The target is a bacterial ABM domain-containing protein.

Target sequence: MSQPIYVTAKFRIKTEKLSEANALMQNLITKTLQNEENCISYTYLKNNNVENEFTSFEIWKDADAEANHWTTSHIAEALKQLPEMLETEPEINKWNRI

Starting minibinder: QEEELTEEEKELFLEIVKELIKHFDPEEKEAYLRFLKKGSGWLFKQLMSAFKHQLRKSGKHDKEEILESLVKHYDPQELMRIFAEELEREQ

The two are predicted to dock like this:
């Protein structure tokens, strides 16, 4: 059985879009957990010292589960709004537990 | 090393991506298109990884190898332009 894949996607949001981005992130948490059977954990964390900086913290059963996330309807929906919200391009890293 | 695609390589890439996007609805295609036109390599990378895994799970290992080779060999920006053109055509 393959190892779970951990993912962080770090990004900053334009300050005037923080309220909308929070709603978008909450919807992604809900939809991902509801619709992706092999998602073990999916959430967003806010940087305590940088008000507009966030990271996802995700755990996927395997690499296939993580990869398929990007073609889901809820990701496509989020991408309709995201270009106008992002201050930085996401820095996406994928990890295995030691 | 980045090189220009031959017409045959372009046709192979298009054949693979057309099959993978045929189930996207128009609004989904438009969302991806907007990011790709902005030159968003981060999204392209995630989509190509997703497509590779979909081909593997479908038992289409020869297409999986072709896609991997094209992505590894060619300039991501050239592949993104071709993909964006196909998304526009499919709307």
């Amino acid at each position: 059985m393959s190892q779970p894949i951990y993912v962080t996607a770090k990004f900053r949001i334009k300050t005037e879009k923080l309220s909308e981005a929070n709603a978008l992130m909450q919807n992604l948490i809900t939809k991902t957990l509801q619709n992706e059977e092999n998602c073990i954990s999916y959430t967003y964390l806010k940087n305590n010292n940088v008000e507009n900086e966030f990271t996802s913290f995700e755990i996927w059963k395997d690499a296939d589960a993580e990869a398929n996330h990007w073609t889901t309807s809820h990701i496509a929906e989020a991408l309709k709004q995201l270009p106008e919200m992002l201050e930085t391009e996401p820095e996406i890293n994928k990890w295995n537990r030691i | 090393q980045e090189e220009e695609l031959t017409e045959e390589e372009k046709e192979l890439f298009l054949e693979i991506v057309k099959e993978l996007i045929k189930h996207f609805d128009p609004e989904e295609k438009e969302a991806y298109l907007r990011f790709l036109k902005k030159g968003s390599g981060w999204l392209f990378k995630q989509l190509m990884s997703a497509f590779k895994h979909q081909l593997r799970k479908s038992g289409k290992h020869d297409k999986e190898e072709i896609l991997e080779s094209l992505v590894k060999h060619y300039d991501p920006q050239e592949l993104m332009r071709i993909f964006a053109e196909e998304l526009e055509r499919e709307q």

Every structure and binding effect here, however plausible, comes from computation rather than measurement.

## Candidate 1

We begin with K10R, Q46N, A50G and H53R. The binder's K10, in helix 1, makes no lasting target contact. In helix 3, Q46 hydrogen-bonds to the target's W70 and K94 and touches I92, A50 rests on A67, and H53 lies against A63, D64 and A67, hydrogen-bonding to D64.

Predicted affinity increases greatly, making this the incumbent, the design to beat. R53 forms a salt bridge with the target's D64 and a hydrogen bond to N68. N46 keeps the hydrogen bonds, G50 only grazes the surface, and R10 stays uninvolved. Arginine's reach and charge plausibly suit D64, though no single change can take the credit.

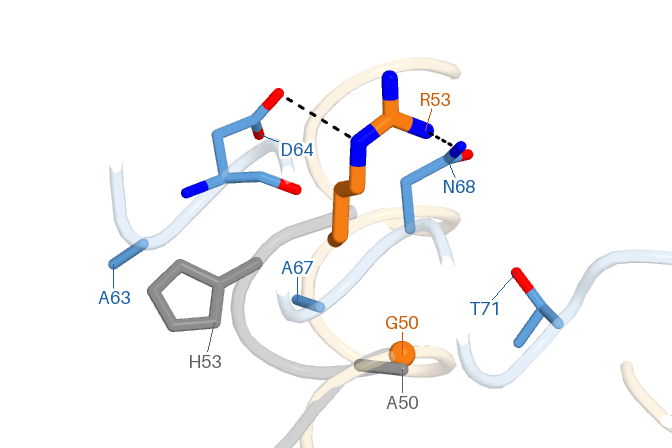
H53R and A50G near the target's A63, D64, A67, N68 and T71, with old side chains gray, new ones orange and target residues blue. The close-ups each come from a single predicted structure, whose polar contacts are dashed; the text counts only contacts that most of the models share.

## Candidate 2

Next come R34Y, L43M and R56Q. The binder's R34, in helix 2, touches the target's P83 and pairs with E84. In helix 3, L43 rests on L79 and R56 pairs with D64.

The set is expected to hurt badly. Y34 lies against the target's K80 and P83, M43 shifts to P90, and Q56 loses contact. Giving up both salt bridges to an acidic surface may explain the drop.

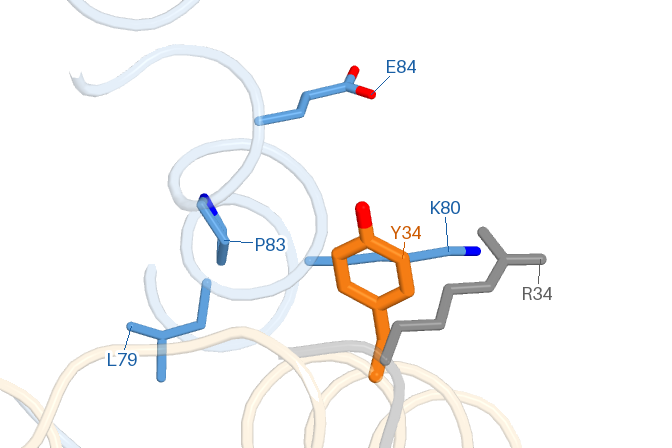
R34Y near the target's L79, K80, P83 and E84, with the old binder overlaid on the new pose.

## Candidate 3

Now consider E27P, S49G and F51L. In helix 2, the binder's E27 leans on the target's K80; in helix 3, S49 brushes A67 and F51 rests on T71.

This is expected to be a much weaker binder. P27 still meets the target's K80, but L51 hardly reaches T71, and the binder's L43 leaves L79. Proline and glycine can both destabilize helices, which may compound the looser packing.

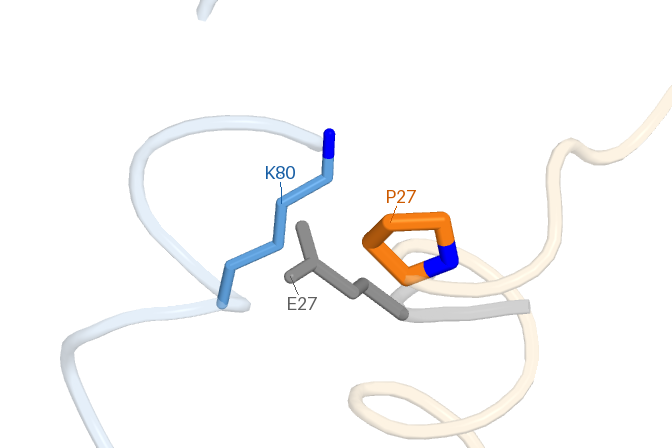
E27P beside the target's K80.

## Candidate 4

E28T, A31G and Y32F all fall in the binder's helix 2, where the old residues touch the target's A76, K80 and L79, respectively.

Predicted affinity decreases. T28 and F32 keep the same partners, while G31 merely skims the target's L79 and P83. Trimming these side chains seems to buy little new packing in this setting.

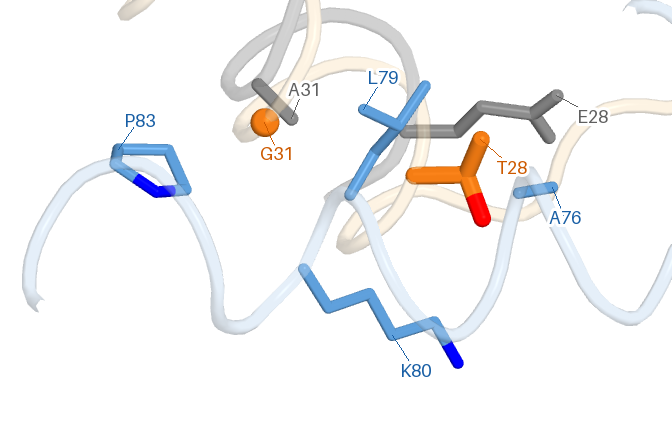
E28T and A31G near the target's A76, L79, K80 and P83.

## Candidate 5

Here the changes are R34P, L43A, R53N and R56E. The binder's R34 pairs with the target's E84, L43 touches L79, and R53 and R56 both pair with D64.

The combination is predicted to be damaging. P34 and E56 lose contact, and A43 meets the target's W70. N53 hydrogen-bonds to D64 and N68 but carries no charge. Lost salt bridges and a proline within helix 2 are likely costs.

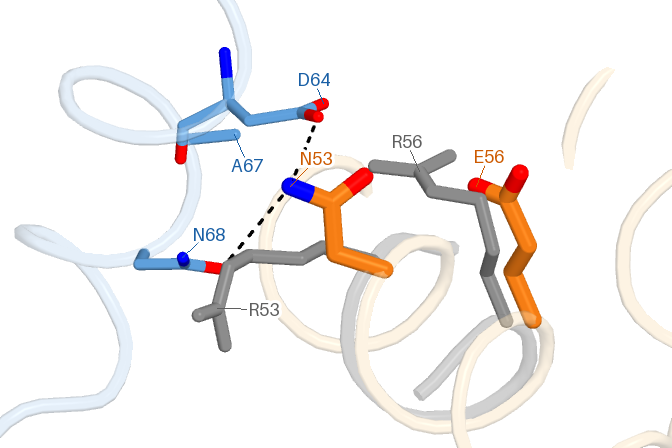
R53N and R56E near the target's D64, A67 and N68.

## Candidate 6

We turn to E27D, N46M, G50T and R53V. The binder's E27 touches the target's K80, N46 hydrogen-bonds to W70 and K94, G50 skims A67 and T71, and R53 bonds to D64 and N68.

Predicted affinity falls sharply. D27 stays by the target's K80, M46 lies on W70 and I92, T50 meets W70 and T71, and V53 retains only A67. The added nonpolar contact apparently cannot repay the lost polar bonds.

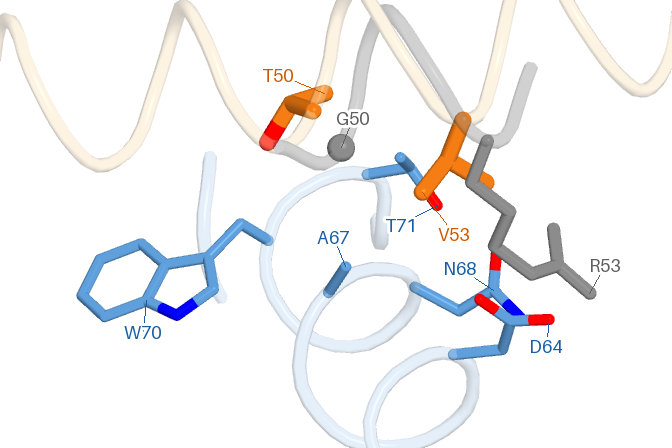
R53V and G50T near the target's D64, A67, N68, W70 and T71.

## Candidate 7

This candidate carries E28I, K38R and S40R. The binder's E28 touches the target's A76. K38, in helix 2, forms a salt bridge with E89, and S40, in the following loop, hydrogen-bonds to the same glutamate.

These changes are expected to hurt considerably. I28 remains on the target's A76, R38 moves to P83, and R40 takes over the E89 salt bridge. The binder's D25 loses K80 and F35 loses L86, so the bulkier residues may disturb neighboring contacts.

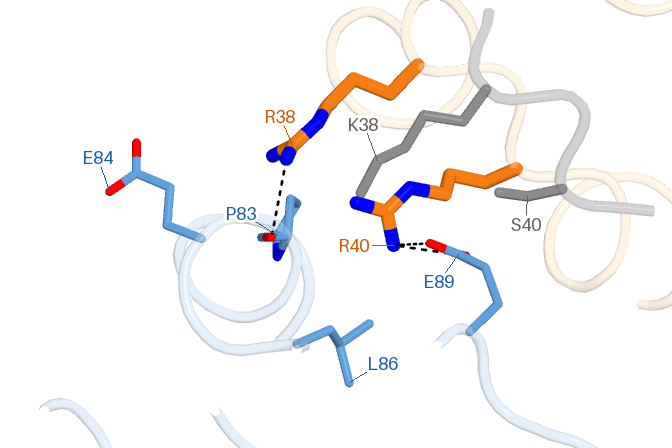
S40R and K38R near the target's P83, E84, L86 and E89.

## Candidate 8

Take D25S, F35M, S40A and K57N. The binder's loop residues D25 and S40 bond to the target's K80 and E89, respectively. F35, in helix 2, covers L82, P83 and L86, and K57, in helix 3, brushes D64.

The result is expected to be a weaker binder. M35 meets the target's L79 and P83, and N57 still brushes D64. S25 and A40 make no lasting contact, and the binder's K38 also loses E89. Those missing polar links may account for the decline.

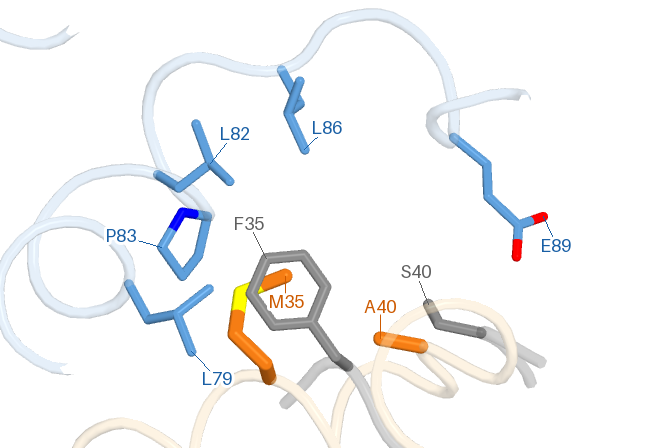
F35M and S40A near the target's L79, L82, P83, L86 and E89.

## Candidate 9

Now we have L12Q, F35M and L43A. The binder's L12, in helix 1, has no regular target partner; F35 covers the target's L82, P83 and L86, and L43 touches L79.

The set is predicted to be advantageous and becomes the incumbent. Yet Q12 and M35 make no lasting contact, and A43 only grazes the target's W70 and L79. Elsewhere, the binder's E30 replaces D25 in pairing with K80, and A31 gains A76. Smaller side chains may let the binder settle differently, though the contacts do not clearly explain the gain. F35M and L43A each appeared in a losing set, so their company seems to matter.

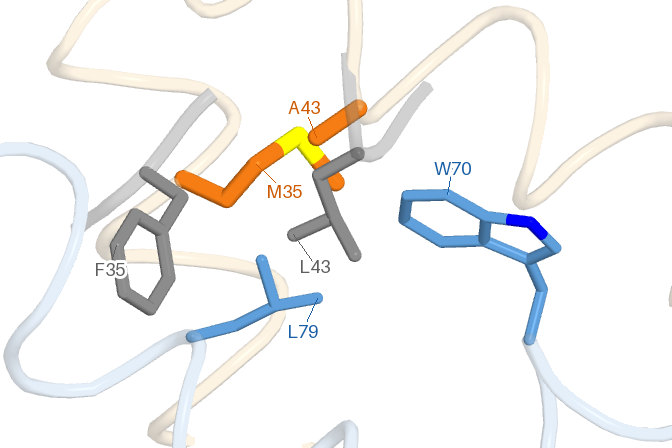
F35M and L43A near the target's W70 and L79, with the old binder overlaid on the new pose.

## Candidate 10

Next are E30W, K38R, N46W and R53N. In helix 2, the binder's E30 pairs with the target's K80, and K38 now pairs with E84. N46 touches W70 and hydrogen-bonds to K94, while R53 bonds to D64 and N68.

A large decrease in affinity is predicted. R38 keeps its salt bridge, but W30 and N53 cannot keep theirs. W46 spreads over the target's W70, I92 and K94, while the binder's W42 loses W70, suggesting crowding on top of the lost charge pairs.

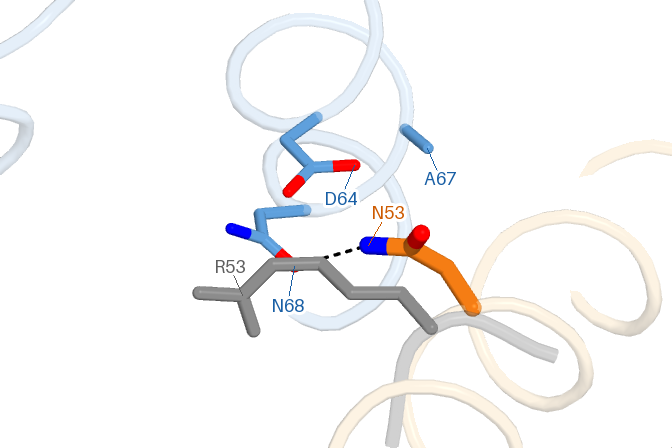
R53N near the target's D64, A67 and N68.

## Candidate 11

Consider A31F, A43L and F51Y. The binder's A31 sits against the target's A76 and K80, A43 skims W70 and L79, and F51 rests on T71.

This is predicted to be highly damaging. F31 and L43 both reach the target's L79, Y51 scarcely meets T71, and the binder's E30 loses its salt bridge to K80. The extra bulk may push helix 2 out of position.

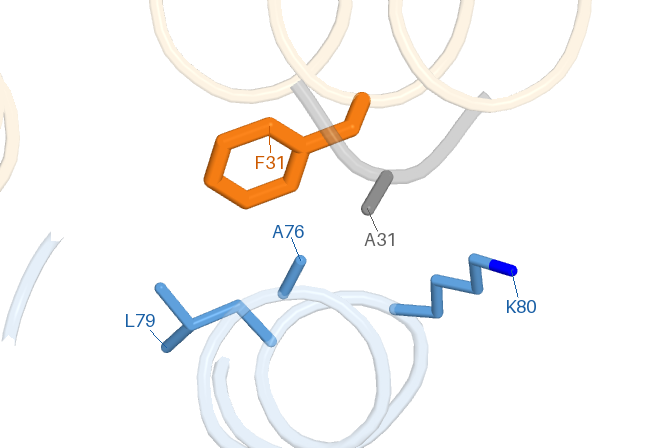
A31F near the target's A76, L79 and K80.

## Candidate 12

E28T, A31G and Y32F return, joined by S40A. In the incumbent, E28 grazes the target's T71 and A76, A31 touches A76 and K80, Y32 rests on L79, and S40 brushes P83.

Predicted affinity increases, and all four changes carry forward in a new incumbent. T28 fits against the target's S73 and A76, F32 spans T71, A76 and L79, and A40 meets P83, while G31 makes only light contact. The binder's M35 and A43 settle onto L79 and L47 onto T71, although N46 loses its bond to K94. Closer nonpolar packing is the likely reason. The helix 2 trio lost in candidate 4, so the difference presumably lies in S40A, the changes from candidate 9, or both.

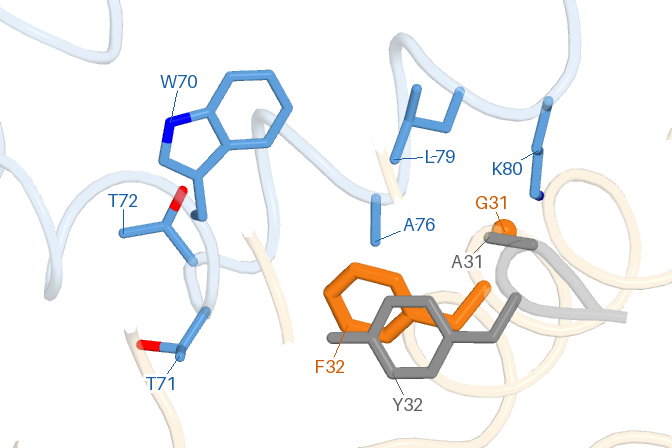
Y32F and A31G near the target's W70, T71, T72, A76, L79 and K80.

## Candidate 13

N46Q, S49E and R53H all lie in helix 3. The binder's N46 touches the target's W70, S49 brushes A67, and R53 now simply rests against D64 and A67.

The changes are predicted to be tolerated, with no clear gain, so the incumbent stays. Q46 adds the target's I92 and a hydrogen bond to K94, E49 remains peripheral, and H53 hydrogen-bonds to D64. These gains may offset the salt bridge that the binder's R56 loses with D64.

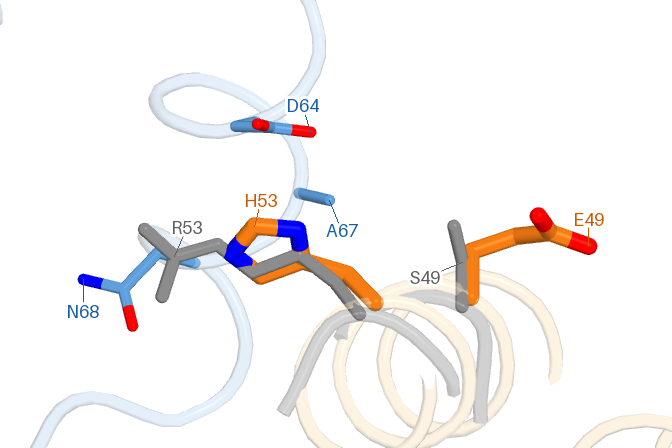
R53H and S49E near the target's D64, A67 and N68.

## Candidate 14

Here we have R34K, R53W and R56M. The binder's R34 leans on the target's K80, R53 touches D64 and A67, and R56 pairs with D64.

Predicted affinity is essentially unchanged, and the incumbent holds. K34 keeps the target's K80, W53 covers A63, D64 and A67, and M56 loses contact. Broader packing, plus a hydrogen bond from the binder's Q54 to N68, may compensate for the missing salt bridge.

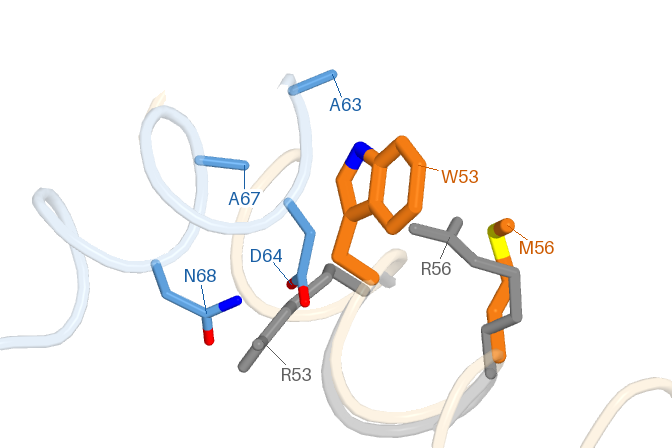
R53W and R56M near the target's A63, D64, A67 and N68.

## Candidate 15

Now come E30L, M35L, A43K and N46R. The binder's E30 touches the target's K80, M35 and A43 both meet L79, and N46 rests on W70.

This is expected to be a far weaker binder. Its placement on the target is too uncertain to read contacts from. Long, charged side chains may be hard to accommodate beside the target's nonpolar L79 and W70, but that is conjecture.

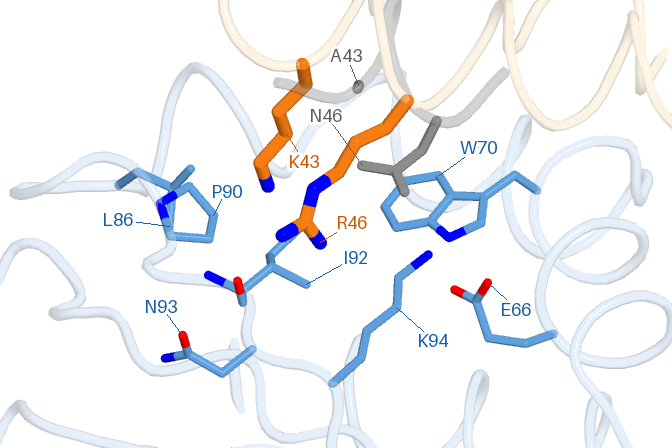
N46R and A43K near the target's W70, L86, P90, I92 and K94, with the candidate overlaid on the earlier design's pose.

## Candidate 16

We move to F24H, K38R, G50F and K57R. The binder's loop residue F24 brushes the target's T71, K38 touches P83 and pairs with E84, G50 skims A67 and T71, and K57 grazes D64.

Predicted affinity drops steeply. H24 meets the target's T71, R38 adds a hydrogen bond to the K80 backbone, R57 stays marginal, and F50 presses on A67, N68 and T71. However, the binder's T28 loses S73, and F32 loses A76 and L79. A large ring replacing glycine may wedge the surfaces apart.

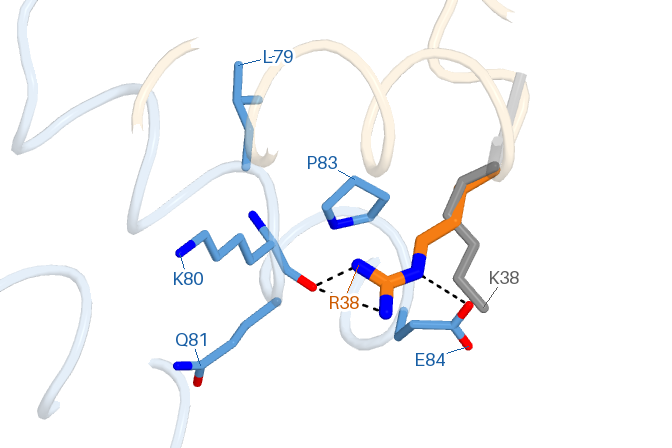
K38R near the target's L79, K80, Q81, P83 and E84.

## Candidate 17

This set is F24S, G31D, K38M and R53H. The binder's F24 brushes the target's T71, G31 skims A76, L79 and K80, K38 pairs with E84, and R53 touches D64 and A67.

It is expected to hurt substantially. S24 loses contact, M38 keeps its packing without the salt bridge, and H53 hydrogen-bonds to the target's D64. D31 pairs with K80 but also abuts the acidic E77, and the binder's T28, E30 and F32 all shed contacts. Position 31 may have little room for a charged side chain.

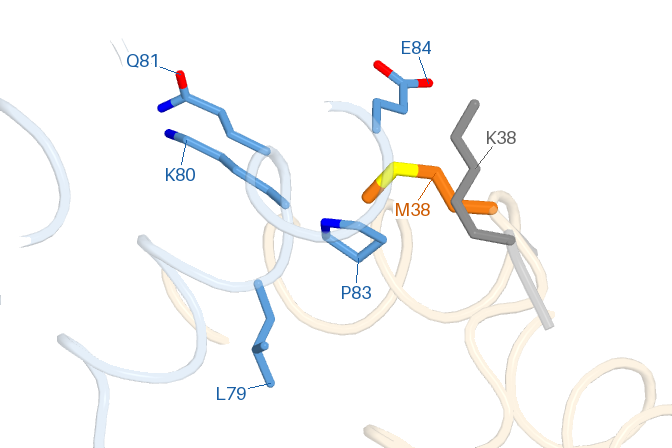
K38M near the target's L79, K80, Q81, P83 and E84.

## Candidate 18

Consider F32L, K38R, N46R and R53K. The binder's F32 spans the target's T71, A76 and L79, K38 pairs with E84, N46 touches W70, and R53 lies on D64 and A67.

The combination is predicted to be severely damaging. K53 gains a salt bridge to the target's D64, but L32 loses contact, R38 no longer pairs with E84, and R46 brings positive charge close to K94. Lost packing and charge repulsion probably both contribute.

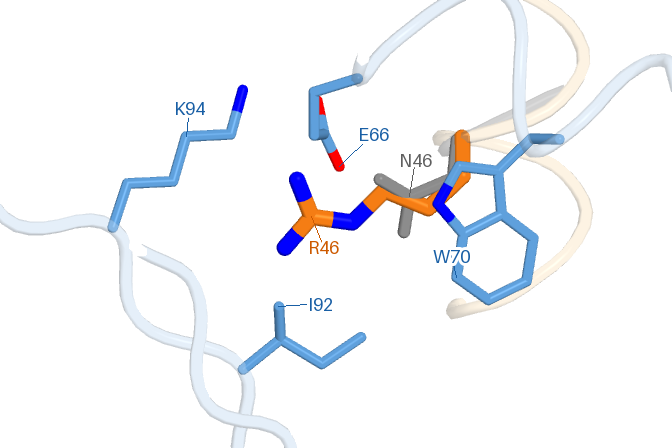
N46R near the target's E66, W70, I92 and K94.

## What this target wants

The best design is candidate 12, which includes the changes from candidates 1 and 9. It has a confidently modelled interface and is expected to bind far more strongly than the start.

Final sequence: QEEELTEEEREQFLEIVKELIKHFDPETKEGFLRMLKKGAGWAFKNLMSGFKRQLRKSGKHDKEEILESLVKHYDPQELMRIFAEELEREQ

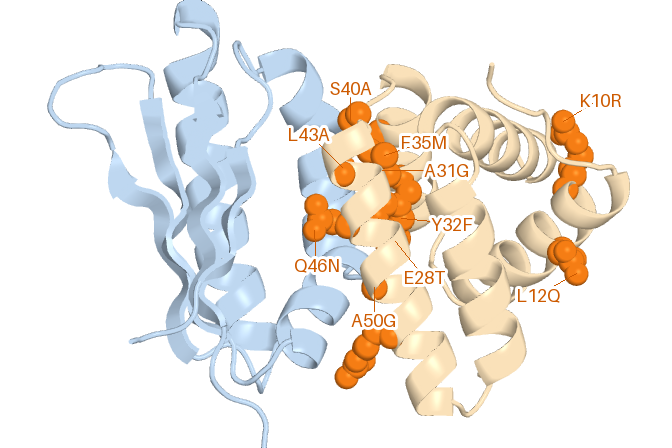
The final complex, with the target pale blue, the binder pale orange and side chains that differ from the start as orange spheres.

The predictions favor a close, largely nonpolar fit from helices 2 and 3. The binder's aromatic F32 covers the target's T71, A76 and L79, while W42, never varied, lies across W70, L86, E89 and P90. M35 and A43 meet L79, and L47 and F51 meet T71. Around these, the better designs keep side chains small: threonine at 28, glycine at 31 and 50, and alanine at 40 and 43.

At the edges, they favor complementary polar groups: the binder's E27 with the target's K80, K38 with E84, Q54 with T71, and R56 with D64, though that last pair appears replaceable. Binder position 46 suits asparagine or glutamine beside the target's W70, and position 53 can accommodate arginine, histidine or tryptophan.

They argue against bulk or charge at binder positions 31 and 43, bulk at 50, arginine at 46 near the target's K94, and proline within helix 2. Every set containing K38R also fares poorly. Since changes always come in groups, these preferences are inferences, and a change that loses in one setting can belong to a winner in another.